# Mutating a minibinder against a DUF1934 protein

The target, a DUF1934 domain-containing protein from a Clostridiaceae bacterium: METRRFRPVSIQIEGTLIASDETPQVYQMAVPGRLYERQDDFRLVYRETATGLGKTMTTIHWKDETRVRIVRTGQASMTLELRPGERGMSRLTMPFGILTFDVETEGIEWNETPRGGQLKLLYILDYGNKQTVQSSMRIKYRFARDDLTNDLLNV

The starting three-helix minibinder: EIDYEKMIKGFLKLHGGDLDIDEAQREFRKTYKNLKKYLHDLHTHSSHSNHHSSSNSSAQKIMESYYDRFFDEFEKRLLEYVKRREERERER

The two are predicted to dock like this:
Amino acid sequence: METRRFRPVSIQIEGTLIASDETPQVYQMAVPGRLYERQDDFRLVYRETATGLGKTMTTIHWKDETRVRIVRTGQASMTLELRPGERGMSRLTMPFGILTFDVETEGIEWNETPRGGQLKLLYILDYGNKQTVQSSMRIKYRFARDDLTNDLLNV
Amino acid sequence: EIDYEKMIKGFLKLHGGDLDIDEAQREFRKTYKNLKKYLHDLHTHSSHSNHHSSSNSSAQKIMESYYDRFFDEFEKRLLEYVKRREERERER
Repeated sequence: METRRFRPVSIQIEGTLIASDETPQVYQMAVPGRLYERQDDFRLVYRETATGLGKTMTTIHWKDETRVRIVRTGQASMTLELRPGERGMSRLTMPFGILTFDVETEGIEWNETPRGGQLKLLYILDYGNKQTVQSSMRIKYRFARDDLTNDLLNV
Repeated sequence: EIDYEKMIKGFLKLHGGDLDIDEAQREFRKTYKNLKKYLHDLHTHSSHSNHHSSSNSSAQKIMESYYDRFFDEFEKRLLEYVKRREERERER
């Protein structure tokens, strides 16, 4: 499949959700996934089969630190647009309609290593009525054993 | 702003168009039950065992309240829309 070049990865996600002065809600997960790379356009794709009701597929799309798009699809779809310095939005697409709410992006950091990479996302979800939730999310991806072949090709 | 009328028409179209009040409420309650649970799990990314320590967190309450407010208001408007349509049909 000449147009389907991807690298298998292990993905670790750690995050926090904070509102007011309460103890942060912490979450973490580890899941296999795929990294698709086209010309400086990156997509990290994974599937969750053990959480919630039914299957959920997640795609994280970025080119650089100026914009990250997260799409999660299942019984409903959620699209999160993160753009530092600009007001973004989250869209919840239900079978009968679309809800939107504002997202303020405080930061996007992307670091690459020979063995994978890491995205750090910091943003604020605005639910209206002065109700906001701060989200911190770290997405770490590491190449599987097949990445040794790719490293040899760079010689 | 939420365009409730557009969503109501979309919901009714999804279910064949001509639901009566009881059918509309029944289909909505089924949809609400499944969708609310899914949205909560989707929004929180949570399958971690220690989520019990923050089950009453302000973050969780804010997210749940947002969806509860929407679905309660949608149900109210849906049933009013169907009731008015039935009343117009009787007056003919």

The site spanned the target's strands and loops. The binder's first helix lay against target residues 96–99, its second reached the 74–76 loop, Met78 and Leu92, and its third covered Phe101, Tyr127 and Val133. All structures and binding effects here were computed, and none was tested experimentally.

Each mutant was compared with the parent sequence, the best design up to that point. Mutated positions always belong to the binder.

## Mutant 1

The model suggested that Leu14 to Glu, Tyr38 to Phe and Leu39 to Glu left affinity lower than before. Phe38 packed broadly but lost the tyrosine's hydrogen bonds to target Thr56 and the Gly74 backbone. Glu39 left target Leu92, plausibly a poor neighbor for a charge, while position 14 remained peripheral.

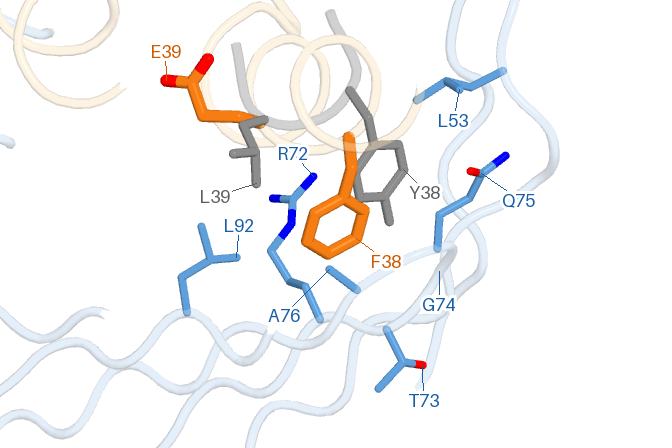
Tyr38 to Phe and Leu39 to Glu near target Gly74 and Leu92, with old side chains gray, new ones orange and target residues blue. The close-ups each come from a single predicted structure, whose polar contacts are dashed; a bond that most other predictions lack is treated as absent in the text.

## Mutant 2

When Ile2 to Met, Leu42 to Phe and Tyr67 to Lys were introduced, the predicted complex was weaker. Met2 still met target Leu99, but Phe42 lost target Arg72 and Lys67 lost target Leu92. Binder Tyr38 and His45 also gave up hydrogen bonds, leaving several possible causes.

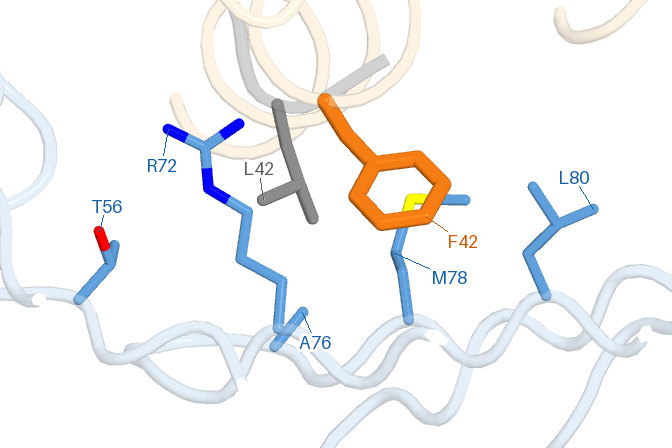
Leu42 to Phe near target Arg72 and Met78.

## Mutant 3

Under Ile62 to Gln and Met63 to Leu, computed affinity held steady. Gln62 traded target Tyr127 and Val133 for Ala19, while Leu63 preserved a contact with Tyr127. The parent sequence stayed.

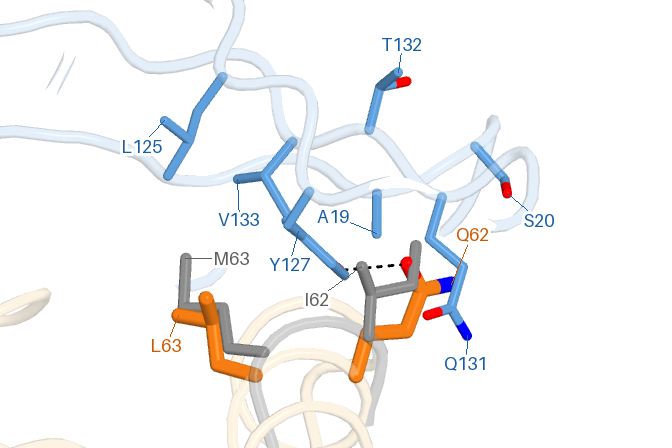
Ile62 to Gln and Met63 to Leu near target Ala19, Tyr127 and Val133.

## Mutant 4

With Ser57 to Gln and Phe70 to Ile, the modeled binder appeared to bind about as tightly. Ile70 kept target Leu99 but not Met94, a loss perhaps offset by Gln57 settling against target Gln25. Neither mutation was retained.

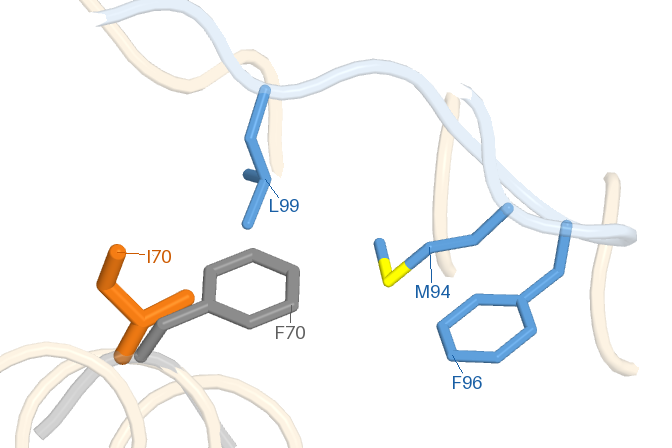
Phe70 to Ile near target Met94 and Leu99.

## Mutant 5

The mutant carrying Phe11 to Thr, His43 to Asn and Ile62 to Leu was predicted to be a far weaker binder than the parent sequence. Thr11 only grazed target Phe96, Asn43 largely withdrew from target Met78 and Phe101, and Leu62 lost target Val133. Thinning the nonpolar packing on all three helices at once probably explained the drop.

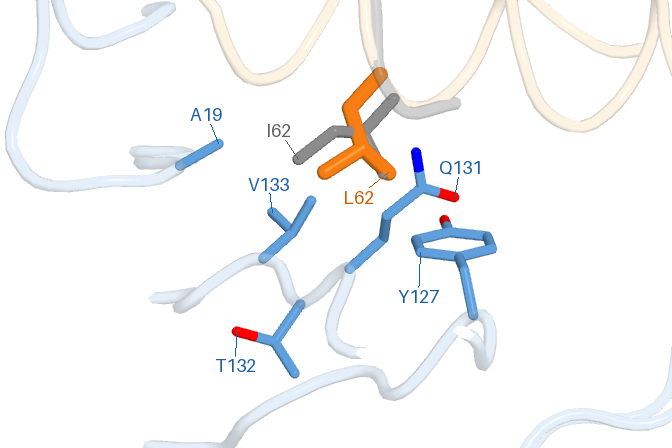
Ile62 to Leu near target Tyr127, Gln131 and Val133.

## Mutant 6

For predicted binding, Phe11 to His with Tyr38 to Asn was detrimental. His11 still lay against target Phe96, though with a more polar ring. Asn38 lost both hydrogen bonds and most of the packing on the target's 74–76 loop, which may have mattered more.

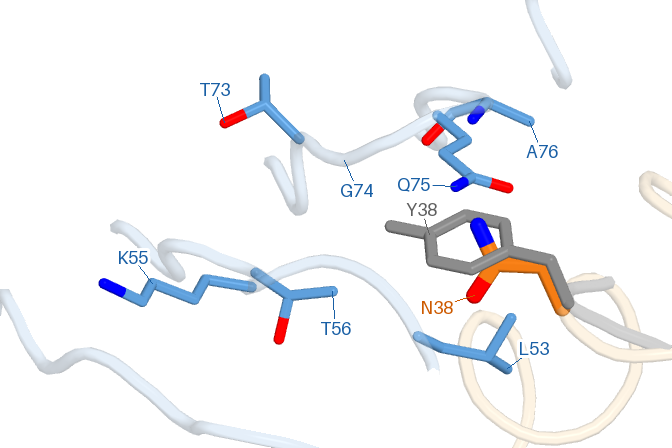
Tyr38 to Asn near target Thr56, Gly74, Gln75 and Ala76.

## Mutant 7

The model suggested that Ser47 to Glu and Phe70 to Met lowered affinity. Glu47 lost target Thr51, and Met70 kept target Leu99 but lost Met94. Ile70 had shed the same contact without a net penalty, so that loss alone was an incomplete explanation.

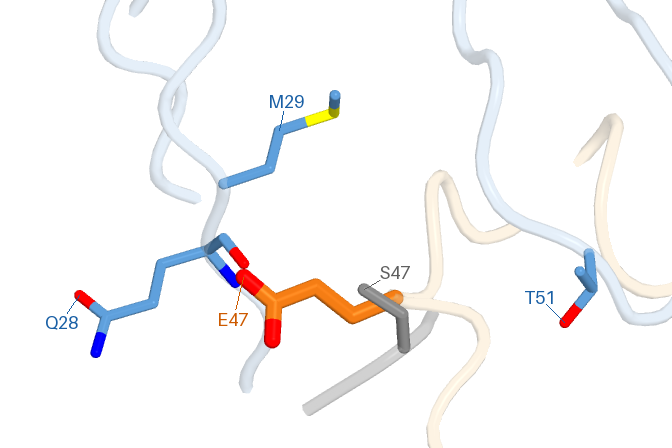
Ser47 to Glu near target Gln28, Met29 and Thr51.

## Mutant 8

When Leu42 to Gln and Met63 to Phe were introduced, the predicted complex was about as tight. Gln42 preserved the packing on target Arg72 and Met78 and the backbone hydrogen bond to Arg72. Phe63 added target Val133, while hydrogen bonds elsewhere came and went. The starting design remained the parent sequence.

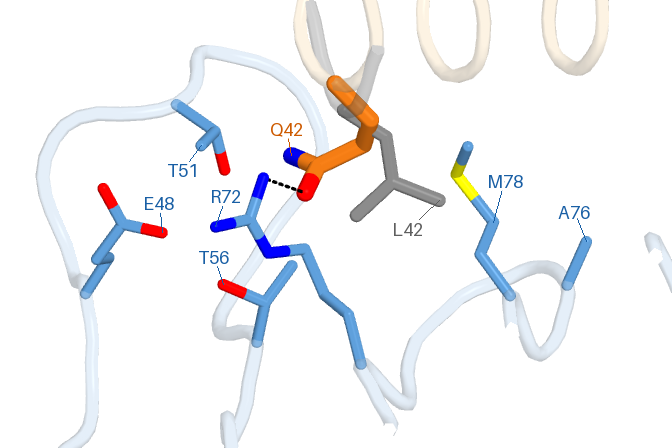
Leu42 to Gln near target Arg72 and Met78.

## Mutant 9

Under Tyr32 to Ala, Thr44 to Ala and Tyr66 to Phe, computed affinity went up. Phe66 added target Leu99 to its contacts with Phe101 and Tyr127, and dropping the hydroxyl may have suited this nonpolar patch. Position 32 had no lasting target contact and position 44 only marginal ones, although either could have contributed indirectly. This mutant became the parent sequence.

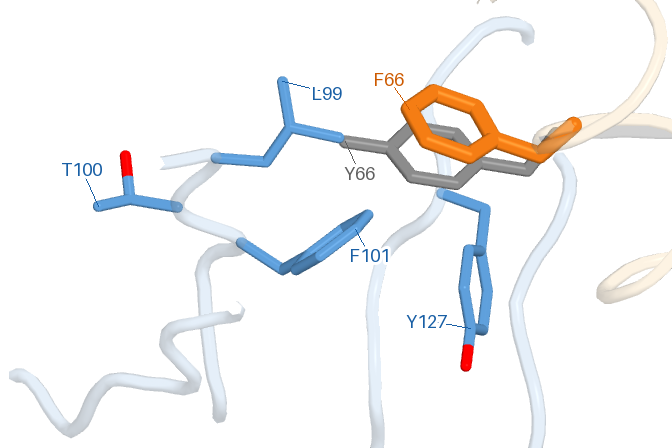
Tyr66 to Phe near target Leu99, Phe101 and Tyr127.

## Mutant 10

With Asp41 to Ala, Ser57 to Thr and Gln60 to Glu, the modeled binder appeared to bind just as tightly. Position 41 still touched target Leu53, and position 57 still hydrogen-bonded to target Gln25. Glu60 added another bond to Gln25 without evident benefit, perhaps because water competed for it. The parent sequence was unchanged.

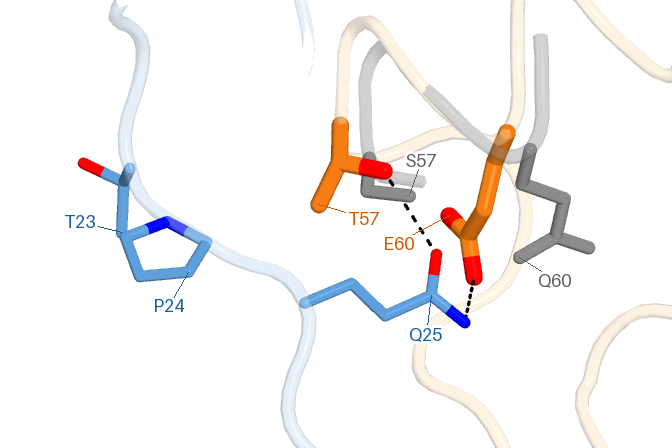
Ser57 to Thr and Gln60 to Glu near target Pro24 and Gln25.

## Mutant 11

The mutant carrying Gly10 to Asn and Leu39 to Ile was predicted to be a stronger binder than the parent sequence. Where glycine had scarcely reached target Phe96, Asn10 packed against it and hydrogen-bonded to its backbone. Ile39 stayed on target Leu92, and binder Tyr67 gained target Phe101. The new bond was a plausible cause, though never isolated. Both mutations were carried forward.

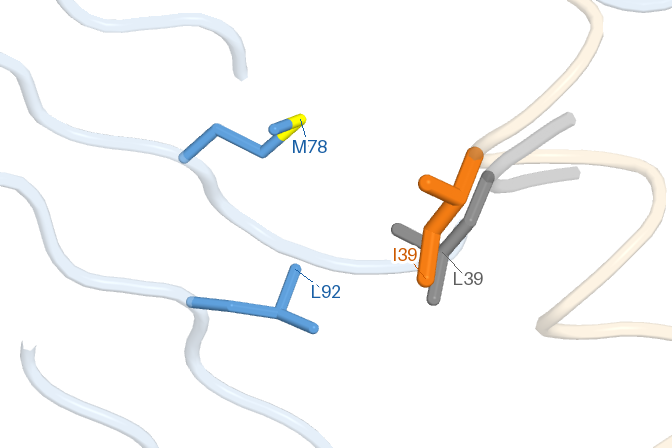
Leu39 to Ile near target Met78 and Leu92.

## Mutant 12

For predicted binding, the combination of Ser49 to Asp, Asn50 to Phe and Phe70 to Glu was detrimental. Phe50 picked up target Gln28 as Asp49 released it. Glu70 lost target Met94 and put a carboxylate against Leu99, probably a costly place for a charge.

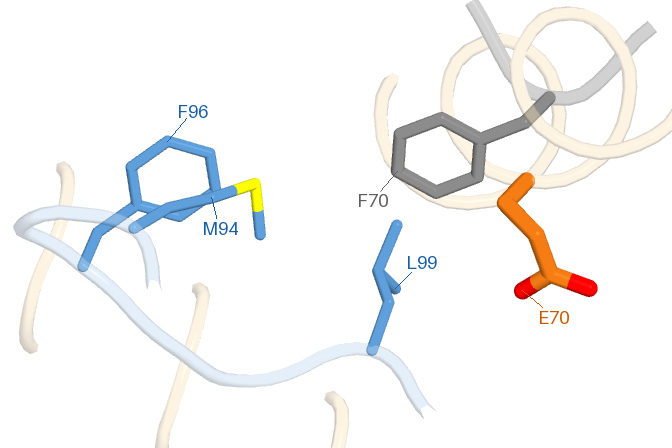
Phe70 to Glu near target Met94, Phe96 and Leu99.

## Mutant 13

The model suggested that Tyr38 to Val and His43 to Leu left affinity lower than before. Leu43 packed more closely on target Met78, but Val38 lost target Gly74 and the hydrogen bond to Thr56. Having no polar group, valine could not replace that bond.

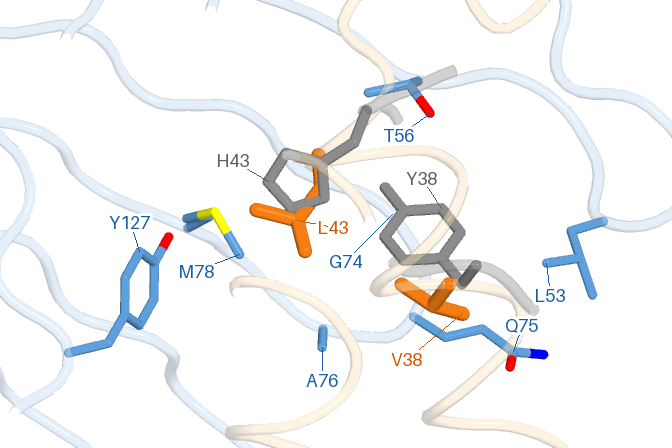
Tyr38 to Val and His43 to Leu near target Thr56, Gly74 and Met78.

## Mutant 14

When Phe28 to Trp and Ser46 to Asn were introduced, the predicted complex was weaker. Trp28 gained packing on target Phe96, while Asn46 lost target Ala50. Binder Phe71 left target Met94, and binder Tyr38 switched its hydrogen bond from target Thr56 to the Ala76 backbone. These mixed changes gave no clear explanation.

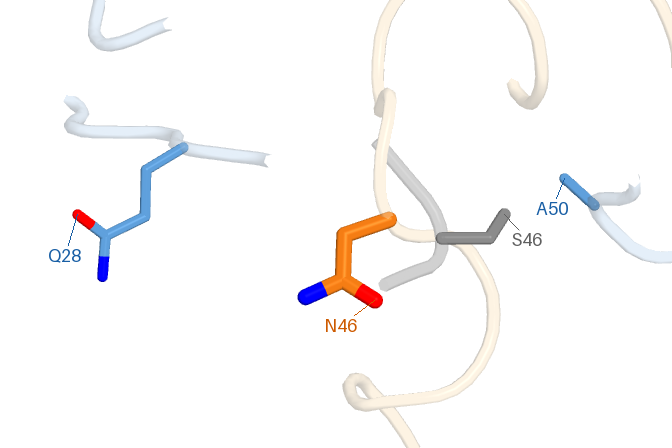
Ser46 to Asn near target Gln28 and Ala50.

## Mutant 15

Under Tyr38 to Ser and Asn50 to Ser, computed affinity held steady. Ser38 gave up most of the ring's contacts but hydrogen-bonded to the backbone of target Gln75 and Ala76. Phe, Asn and Val had made no hydrogen bonds from this position, suggesting that a polar anchor mattered more than bulk. Position 50 lost only a faint contact, and the parent sequence stayed.

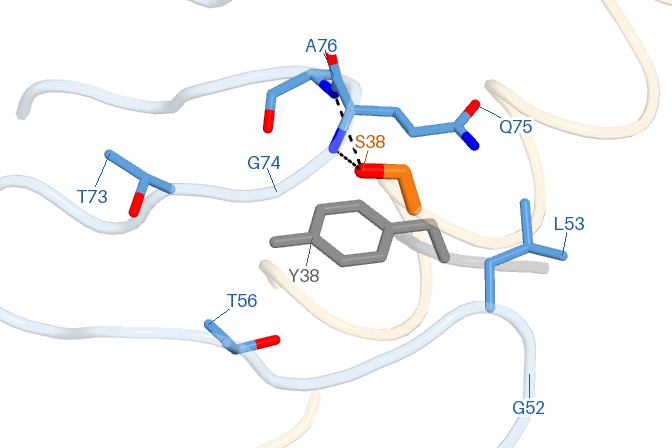
Tyr38 to Ser near target Thr56, Gln75 and Ala76.

## Mutant 16

With Phe11 to Gln, Ile39 to Val and Leu42 to Asp, the modeled binder appeared to bind far less tightly. It could not be placed reliably on the target, so its contacts were unknown. The original side chains had covered target Phe96, Leu92, Leu53 and Met78, and making them smaller or more polar probably removed too much hydrophobic packing.

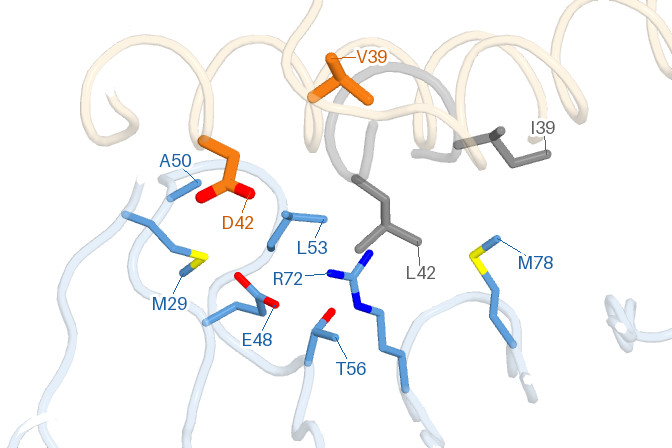
Leu42 to Asp and Ile39 to Val, overlaid on the parent's pose, near target Leu53, Arg72 and Met78.

## The final design and what the target favored

The best design was mutant 11: EIDYEKMIKNFLKLHGGDLDIDEAQREFRKTAKNLKKYIHDLHAHSSHSNHHSSSNSSAQKIMESFYDRFFDEFEKRLLEYVKRREERERER

It carried Gly10 to Asn, Tyr32 to Ala, Leu39 to Ile, Thr44 to Ala and Tyr66 to Phe. Its predicted binding was far better than that of the starting design, and its interface was modeled with confidence.

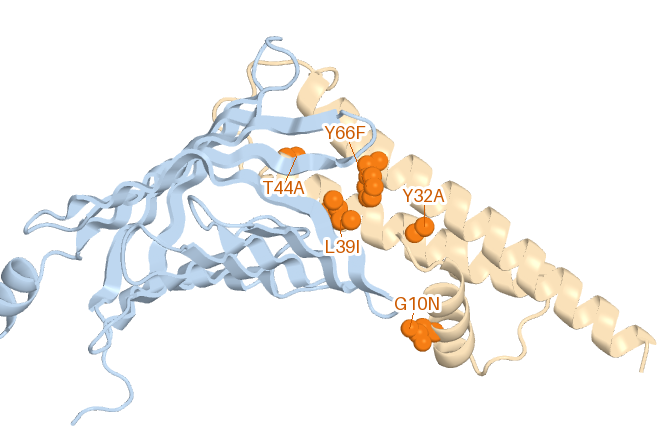
The final complex, with the target pale blue, the binder pale orange and side chains that differ from the start as orange spheres.

Because mutations always came in groups, preferences at single positions remained inferences. The predictions favored a largely hydrophobic binder face: Phe11, Leu35 and Phe74 around target Phe96, an aliphatic residue at 39 on target Leu92, and Phe66, Tyr67 and Phe70 across target Leu92, Met94, Leu99 and Phe101. They also favored polar anchors, with Asn10 bonding to the target Phe96 backbone and a hydroxyl at 38, from Tyr or Ser, bonding to target Thr56 or the 74–76 loop.

There appeared to be room for uncharged alternatives at binder positions 57, 62 and 63, for Gln at 42 and for Ile at 70. The predictions argued against polar replacements for Phe11, side chains at 38 that made no hydrogen bond, and charges at 39, 42, 67 or 70, where the binder met nonpolar target surface.